Tuning an antibody against a UPF0033 domain protein

The target is a UPF0033 domain-containing protein from a Clostridia bacterium. The site is formed mostly by loops, with an uncharged stretch on one side and a cluster of acidic residues on the other. The binder is an antibody Fv, and numbering is sequential along each chain shown.

Target sequence: MREIDVCGMSCPEPVIRTQQELKNITPGEKLRVLVDSDTARENITRLVTSKNLKMEVTKKEDYYALEIEA

Starting design: VH: EVKLVESEGGLVQPGSSMKFSCTASGFTISRKFMAWVRQVPGKGLEWVANIVGPRGYIDYLDSLKSRFIISRDNAKNILYLQMSSLKSEDTATYYCARFNRMTGKIYWGQGTTLTVSS VL: DIVMTQSQKFMSTSVGDRVSVTCKASQNVLNDLAWYQQKPGQSPKALIYSASNRQSGVPDRFTGSGSGTDFTLTINNVQSEDLAYFCQQSYSLIATFGGGTKLEIK

Structures and outcomes here are computed rather than measured, with each swap judged by how a structure prediction model scores the interface.

At the start, heavy Lys32 and Arg98 form salt bridges with target Glu61 and Asp62, while heavy Arg101 pairs with target Asp36. Heavy Val52 and Tyr57 and light Tyr91 and Leu93 lie along the target loop from Cys7 to Cys11. Each round modifies the current lead, the best design so far.

Q: What does light S92N, in CDR-L3, do to the starting design?

A: It is predicted to bind far better and becomes the current lead. Light Ser92 only grazes target Ser10, whereas the longer asparagine also brushes Cys11, and neighboring light Tyr91 gains packing against target Thr39. The antibody loop may sit more snugly, though these small changes hardly explain so large a gain.

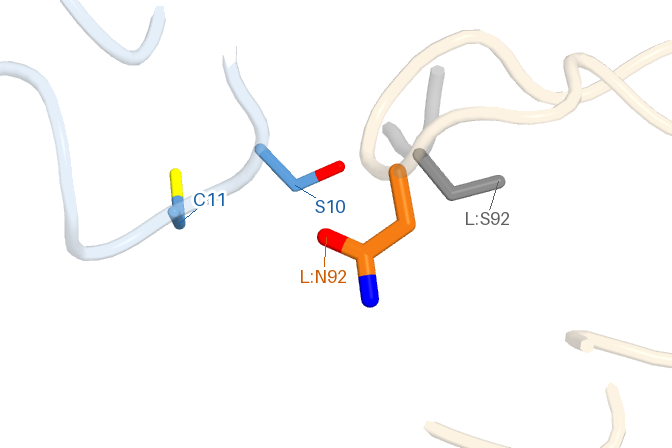
Light S92N beside target Ser10 and Cys11, with the old side chain gray, the new one orange and target residues blue. These views use one predicted model apiece and draw its polar contacts as dashes; the text counts only contacts that most of the models share.

Q: How does heavy K32R + R98H fare?

A: It is far inferior by the score. Both original residues, in CDR-H1 and CDR-H3, form salt bridges with target Glu61 and Asp62, and the variant cannot be placed reliably on the target. Histidine is mostly neutral and arginine is bulkier than lysine, so either charge or fit could be responsible.

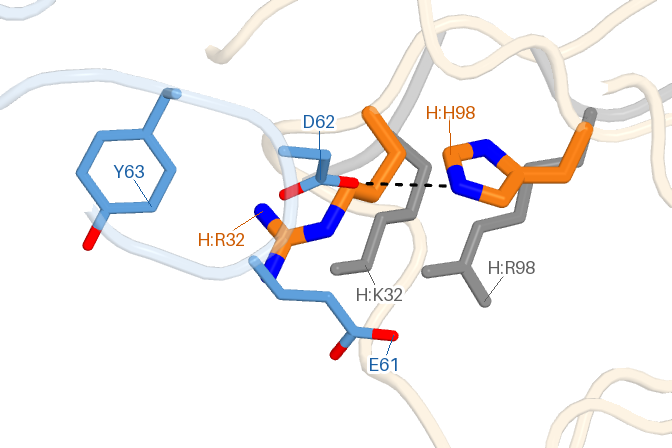
Heavy K32R + R98H with target Glu61, Asp62 and Tyr63.

Q: What follows from heavy V52H + P54I in CDR-H2?

A: Predicted binding diminishes sharply. Heavy position 52 still rests against target Gly8, and heavy position 54 still skims target Asp5. Elsewhere, target Asp62 loses its salt bridge to heavy Lys32 and its hydrogen bond to heavy Asn100, and heavy Arg101 lets go of the target Met9 backbone. The added bulk may shift the antibody.

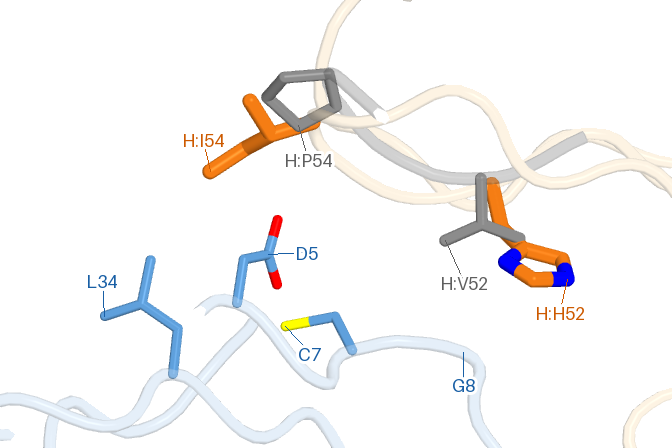
Heavy V52H + P54I near target Asp5, Cys7 and Gly8.

Q: What about heavy M102I in CDR-H3?

A: This design is predicted to bind worse. The methionine lies against target Lys59, Asp62, Tyr63 and Tyr64 and shares a backbone-to-backbone hydrogen bond with Asp36. Isoleucine packs against Asp36 and both tyrosines but loses that bond and the other contacts, plausibly because it is shorter and branched.

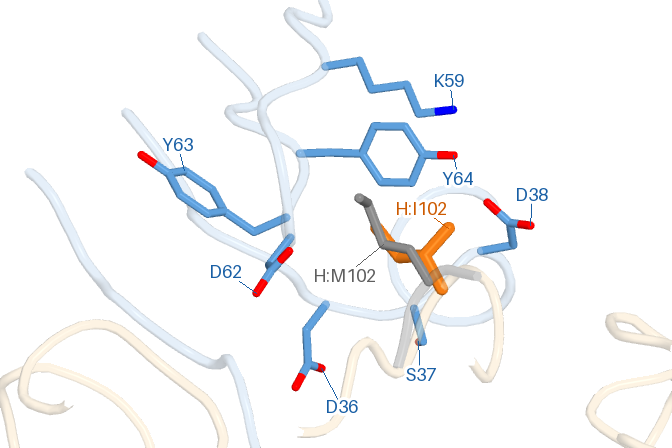
Heavy M102I among target Asp36, Lys59, Asp62, Tyr63 and Tyr64.

Q: How does heavy V52M compare with the current lead?

A: It is predicted to bind much worse. Methionine reaches target Cys7 as well as Gly8, but heavy Asn100 loses its hydrogen bond to target Asp62, and light Tyr91 comes off target Thr39. A longer side chain here seems to gain local contact at the expense of the wider fit.

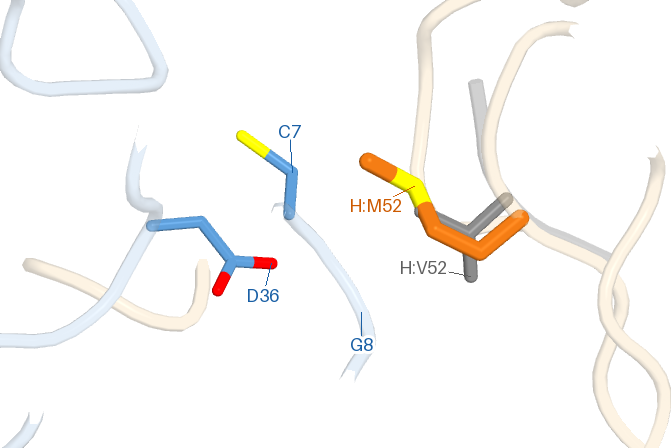
Heavy V52M with target Cys7, Gly8 and Asp36.

Q: What is the effect of heavy F33L in CDR-H1?

A: The swap is predicted to diminish binding greatly. Phenylalanine only brushes target Gly8 and Asp36, and leucine makes no lasting contact. Light Ser50 also loses its hydrogen bond to target Asp38, and light Tyr91 its packing against target Thr39. The ring may support the surrounding antibody loops.

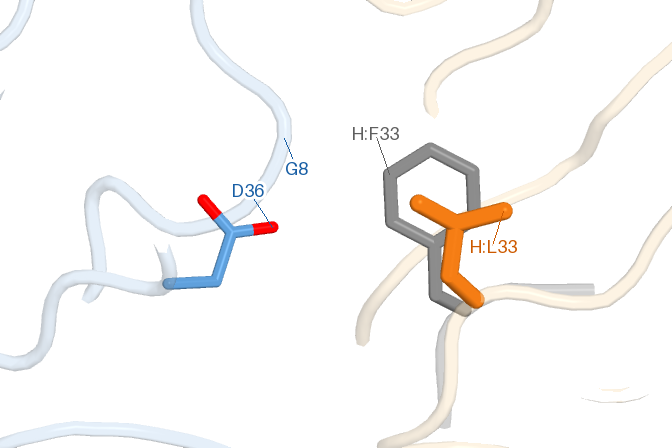
Heavy F33L near target Gly8 and Asp36.

Q: What happens with light Y91Q?

A: By the score, it is far inferior. Tyrosine covers target Cys11 and Thr39, while glutamine merely grazes Ser10. Heavy Phe33 gains packing against target Gly8, but the bond from light Ser50 to target Asp38 disappears. This patch appears to prefer a larger nonpolar surface than an amide offers.

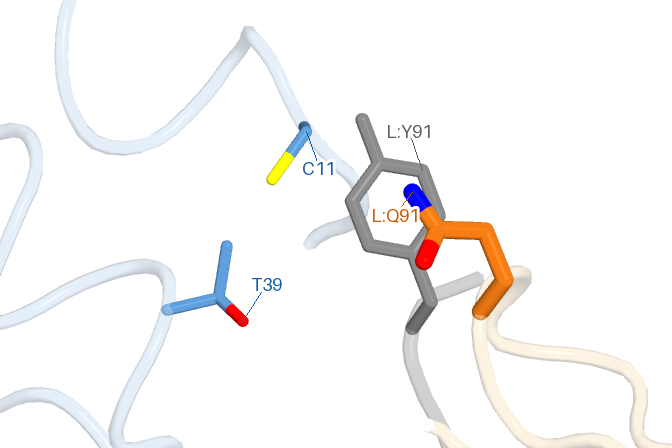
Light Y91Q beside target Cys11 and Thr39.

Q: How does heavy M102I + light Y91L + light L93P turn out?

A: The trio is predicted to boost binding, and all three swaps join the current lead. Light Leu91 keeps the tyrosine's contacts with target Cys11 and Thr39. Light Pro93 stays against target Gly8 and replaces a backbone hydrogen bond to Ser10 with packing. Light Asn92 gains a hydrogen bond to the target Cys11 backbone, although light Leu30 loses its packing against target Thr39 and light Ser50 its bond to target Asp38.

Heavy Ile102 changes contacts just as it does in round 4, where it is unfavorable alone. The gain therefore probably comes from the light swaps or the combination, perhaps through a better-shaped CDR-L3.

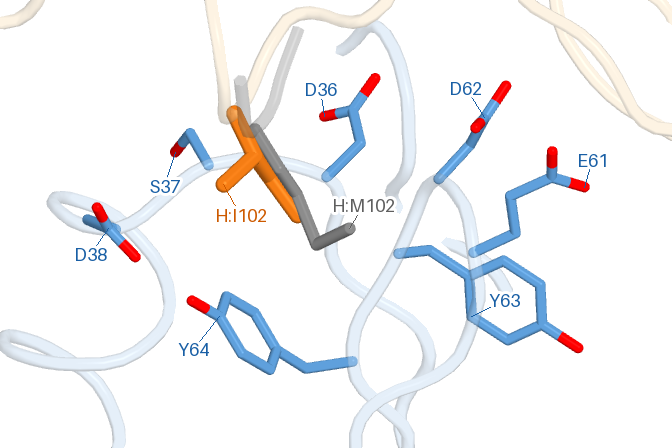
Heavy M102I with target Asp36, Asp62, Tyr63 and Tyr64.

Q: What comes of heavy Y57I + light I94P?

A: The pair is superior by the score and is carried forward. Heavy Ile57 stays against target Met9, a suitable hydrophobic partner, while giving up the tyrosine's hydrogen bond to the target Asp5 backbone. Light position 94 has no persistent target contact before or after. Proline might stiffen CDR-L3, but the contacts do not explain the gain.

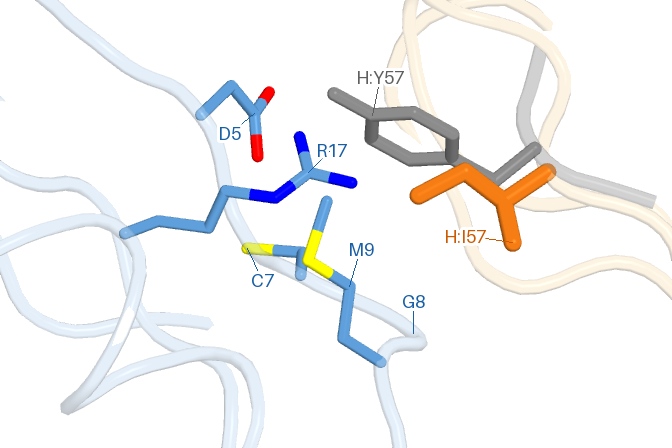
Heavy Y57I near target Asp5, Met9 and Arg17.

Q: Where does heavy R55E + light L30G + light D32L leave the design?

A: It is predicted to bind worse. Heavy Glu55 turns a close approach of like charges into a salt bridge with target Arg17. However, target Thr39 loses its hydrogen bond to light Asp32 and its faint contact with light Leu30, and light residues 91 to 93 lose contacts with target Ser10 and Cys11. These losses apparently outweigh any benefit from the new charge pair.

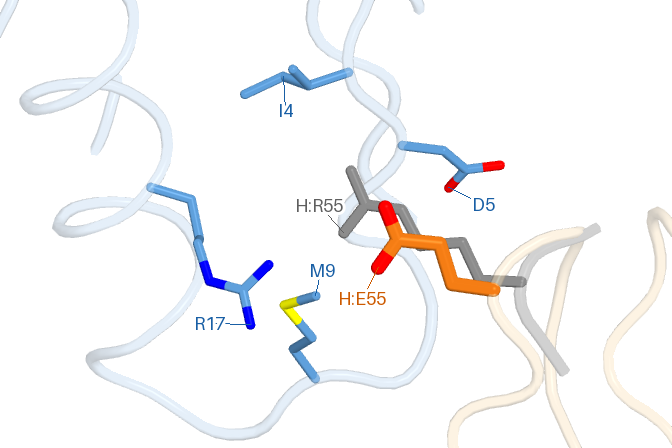
Heavy R55E with target Asp5, Met9 and Arg17.

Q: What does light P93W do?

A: It sharply diminishes predicted binding. Proline's packing against target Ser10 gives way to a backbone hydrogen bond, and heavy Asn100 no longer packs against target Asp62. Tryptophan may be too large here, or the loop may miss proline's rigidity.

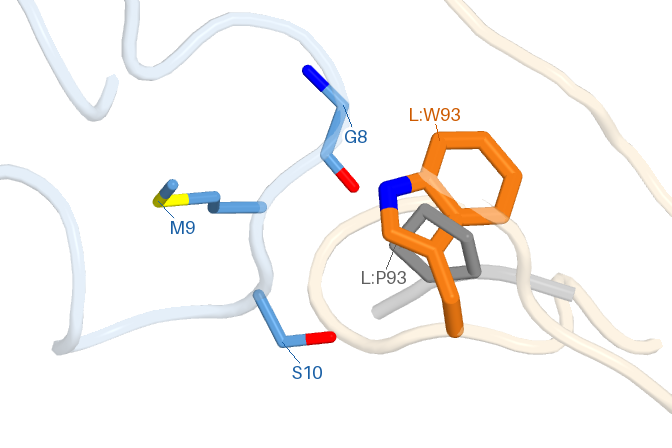
Light P93W beside target Gly8, Met9 and Ser10.

Q: How does the design respond to heavy R101S?

A: It is predicted to bind far worse. Arginine forms a salt bridge with target Asp36, lies against Asp36 and Ser37, and hydrogen-bonds to the Met9 backbone. Serine bonds to both the side chain and backbone of Asp36, but that seems a poor substitute for arginine's charge and reach.

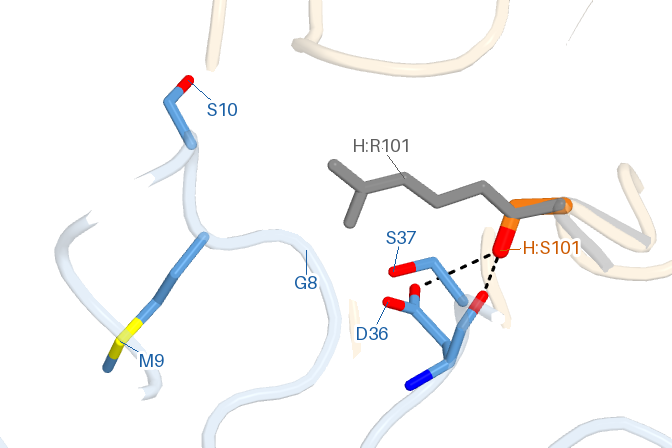
Heavy R101S among target Met9, Asp36 and Ser37.

Q: And heavy R101H + I102V + Y107L, all in CDR-H3?

A: The result is far inferior by the score, with no dependable placement on the target. The swaps alter the arginine that pairs with target Asp36, the isoleucine against target Tyr63 and Tyr64, and a tyrosine that skims target Glu61. Round 12 makes the arginine a likely cause, though the others may contribute.

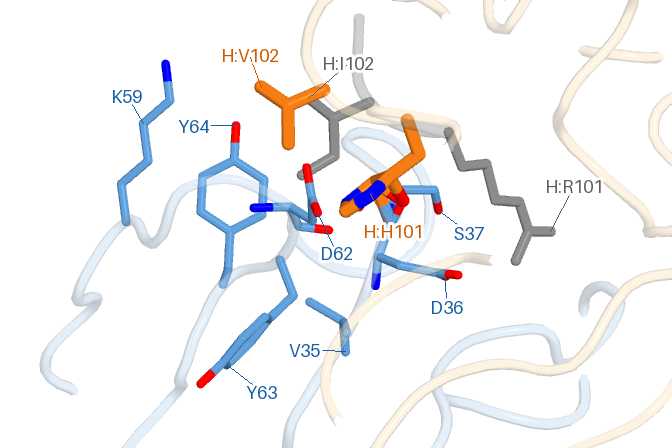
Heavy R101H + I102V with target Asp36, Ser37, Tyr63 and Tyr64.

Q: What results from heavy Y107F + light D32P + light L91M?

A: These swaps are predicted to diminish binding. Heavy Phe107 loses a marginal contact with target Glu61, and light Pro32 lacks the aspartate's hydrogen bond to target Thr39. Light Met91 only brushes target Ser10 and Cys11, where leucine packs against Cys11 and Thr39. As in round 10, a looser hold around Thr39 may matter, but neither round isolates it.

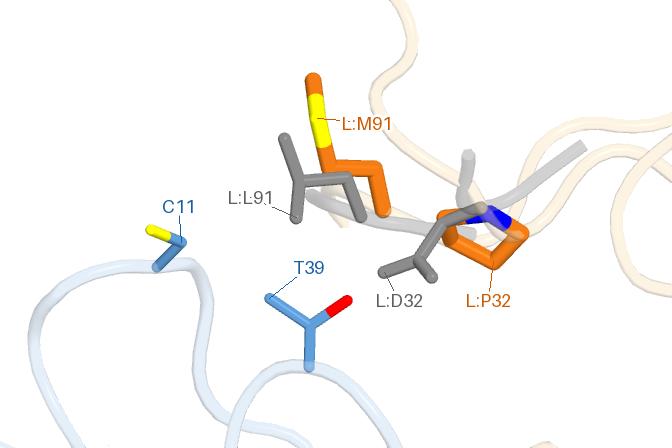
Light L91M + D32P near target Cys11 and Thr39.

Q: How does heavy V52I + light P93A fare?

A: It is predicted to bind much worse. Heavy Ile52 keeps contact with target Gly8 but loses Cys7. Light Ala93 scarcely reaches target Ser10, against which proline packs, and light Asn92 loses its bond to the target Cys11 backbone. Extra bulk at the first site or extra flexibility at the second could account for this.

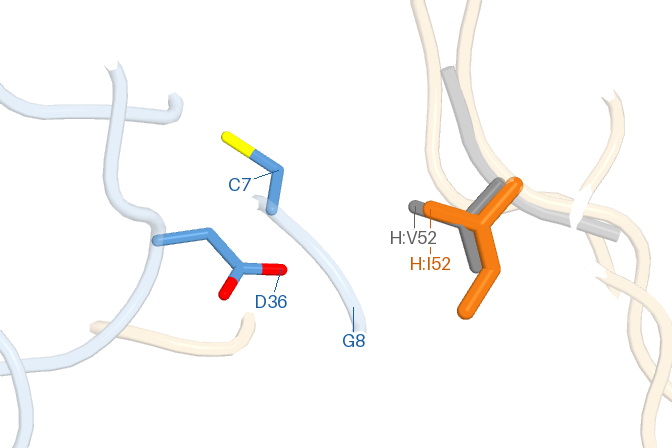
Heavy V52I beside target Cys7, Gly8 and Asp36.

Q: What happens with heavy R101F + light N92A?

A: The pair is far inferior by the score, and its pose is too uncertain to read contacts from. Phenylalanine cannot form arginine's salt bridge with target Asp36, and alanine lacks the amide that asparagine offers near target Ser10 and Cys11. Either loss could contribute.

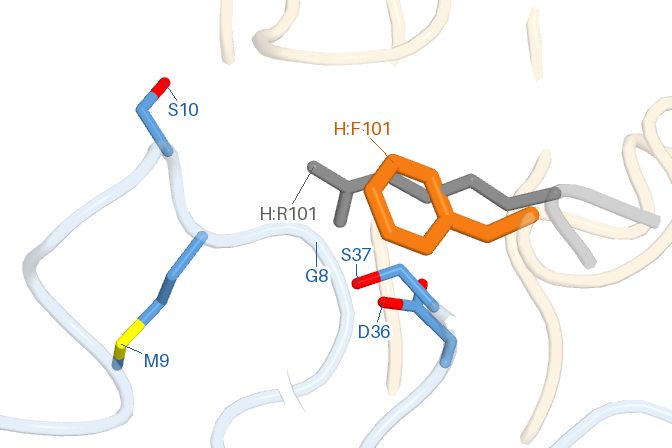
Heavy R101F, laid onto the current lead's pose, with target Met9, Asp36 and Ser37.

The best design is the one from round 9, carrying heavy Y57I + M102I and light Y91L + S92N + L93P + I94P. It is predicted to bind far better than the start, and its interface is modelled with confidence.

Final design: VH: EVKLVESEGGLVQPGSSMKFSCTASGFTISRKFMAWVRQVPGKGLEWVANIVGPRGIIDYLDSLKSRFIISRDNAKNILYLQMSSLKSEDTATYYCARFNRITGKIYWGQGTTLTVSS VL: DIVMTQSQKFMSTSVGDRVSVTCKASQNVLNDLAWYQQKPGQSPKALIYSASNRQSGVPDRFTGSGSGTDFTLTINNVQSEDLAYFCQQSLNPPATFGGGTKLEIK

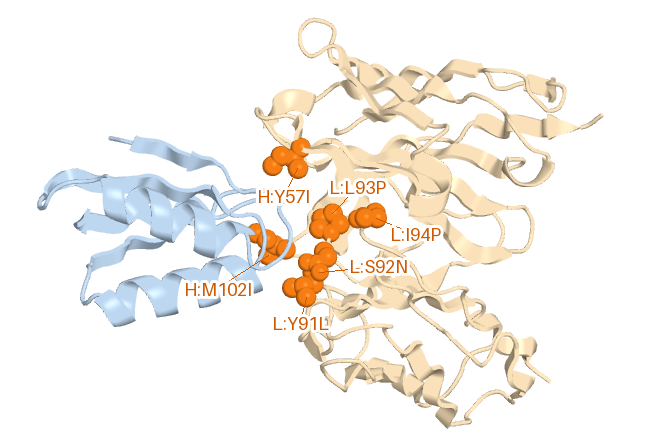
The whole final complex, with the target pale blue, the binder pale orange and side chains that differ from the start as orange spheres.

The predictions favor positive charge facing this target's acidic residues: heavy Arg101 at target Asp36, and heavy Lys32 and Arg98 at target Glu61 and Asp62, supported by hydrogen bonds from heavy Asn100. Heavy position 102 supplies a hydrophobic side chain against target Tyr63 and Tyr64, although isoleucine alone is inferior to methionine by the score.

Along target Cys7 to Cys11, they favor closely fitting nonpolar residues, namely heavy Phe33, Val52 and Ile57 and light Leu91 and Pro93. Light Asn92 and Asp32 add hydrogen bonds to the target Cys11 backbone and Thr39, respectively. The predictions argue against replacing heavy Arg101, enlarging heavy Val52, trading the heavy Phe33 ring for leucine, or placing glutamine at light 91 or tryptophan at light 93.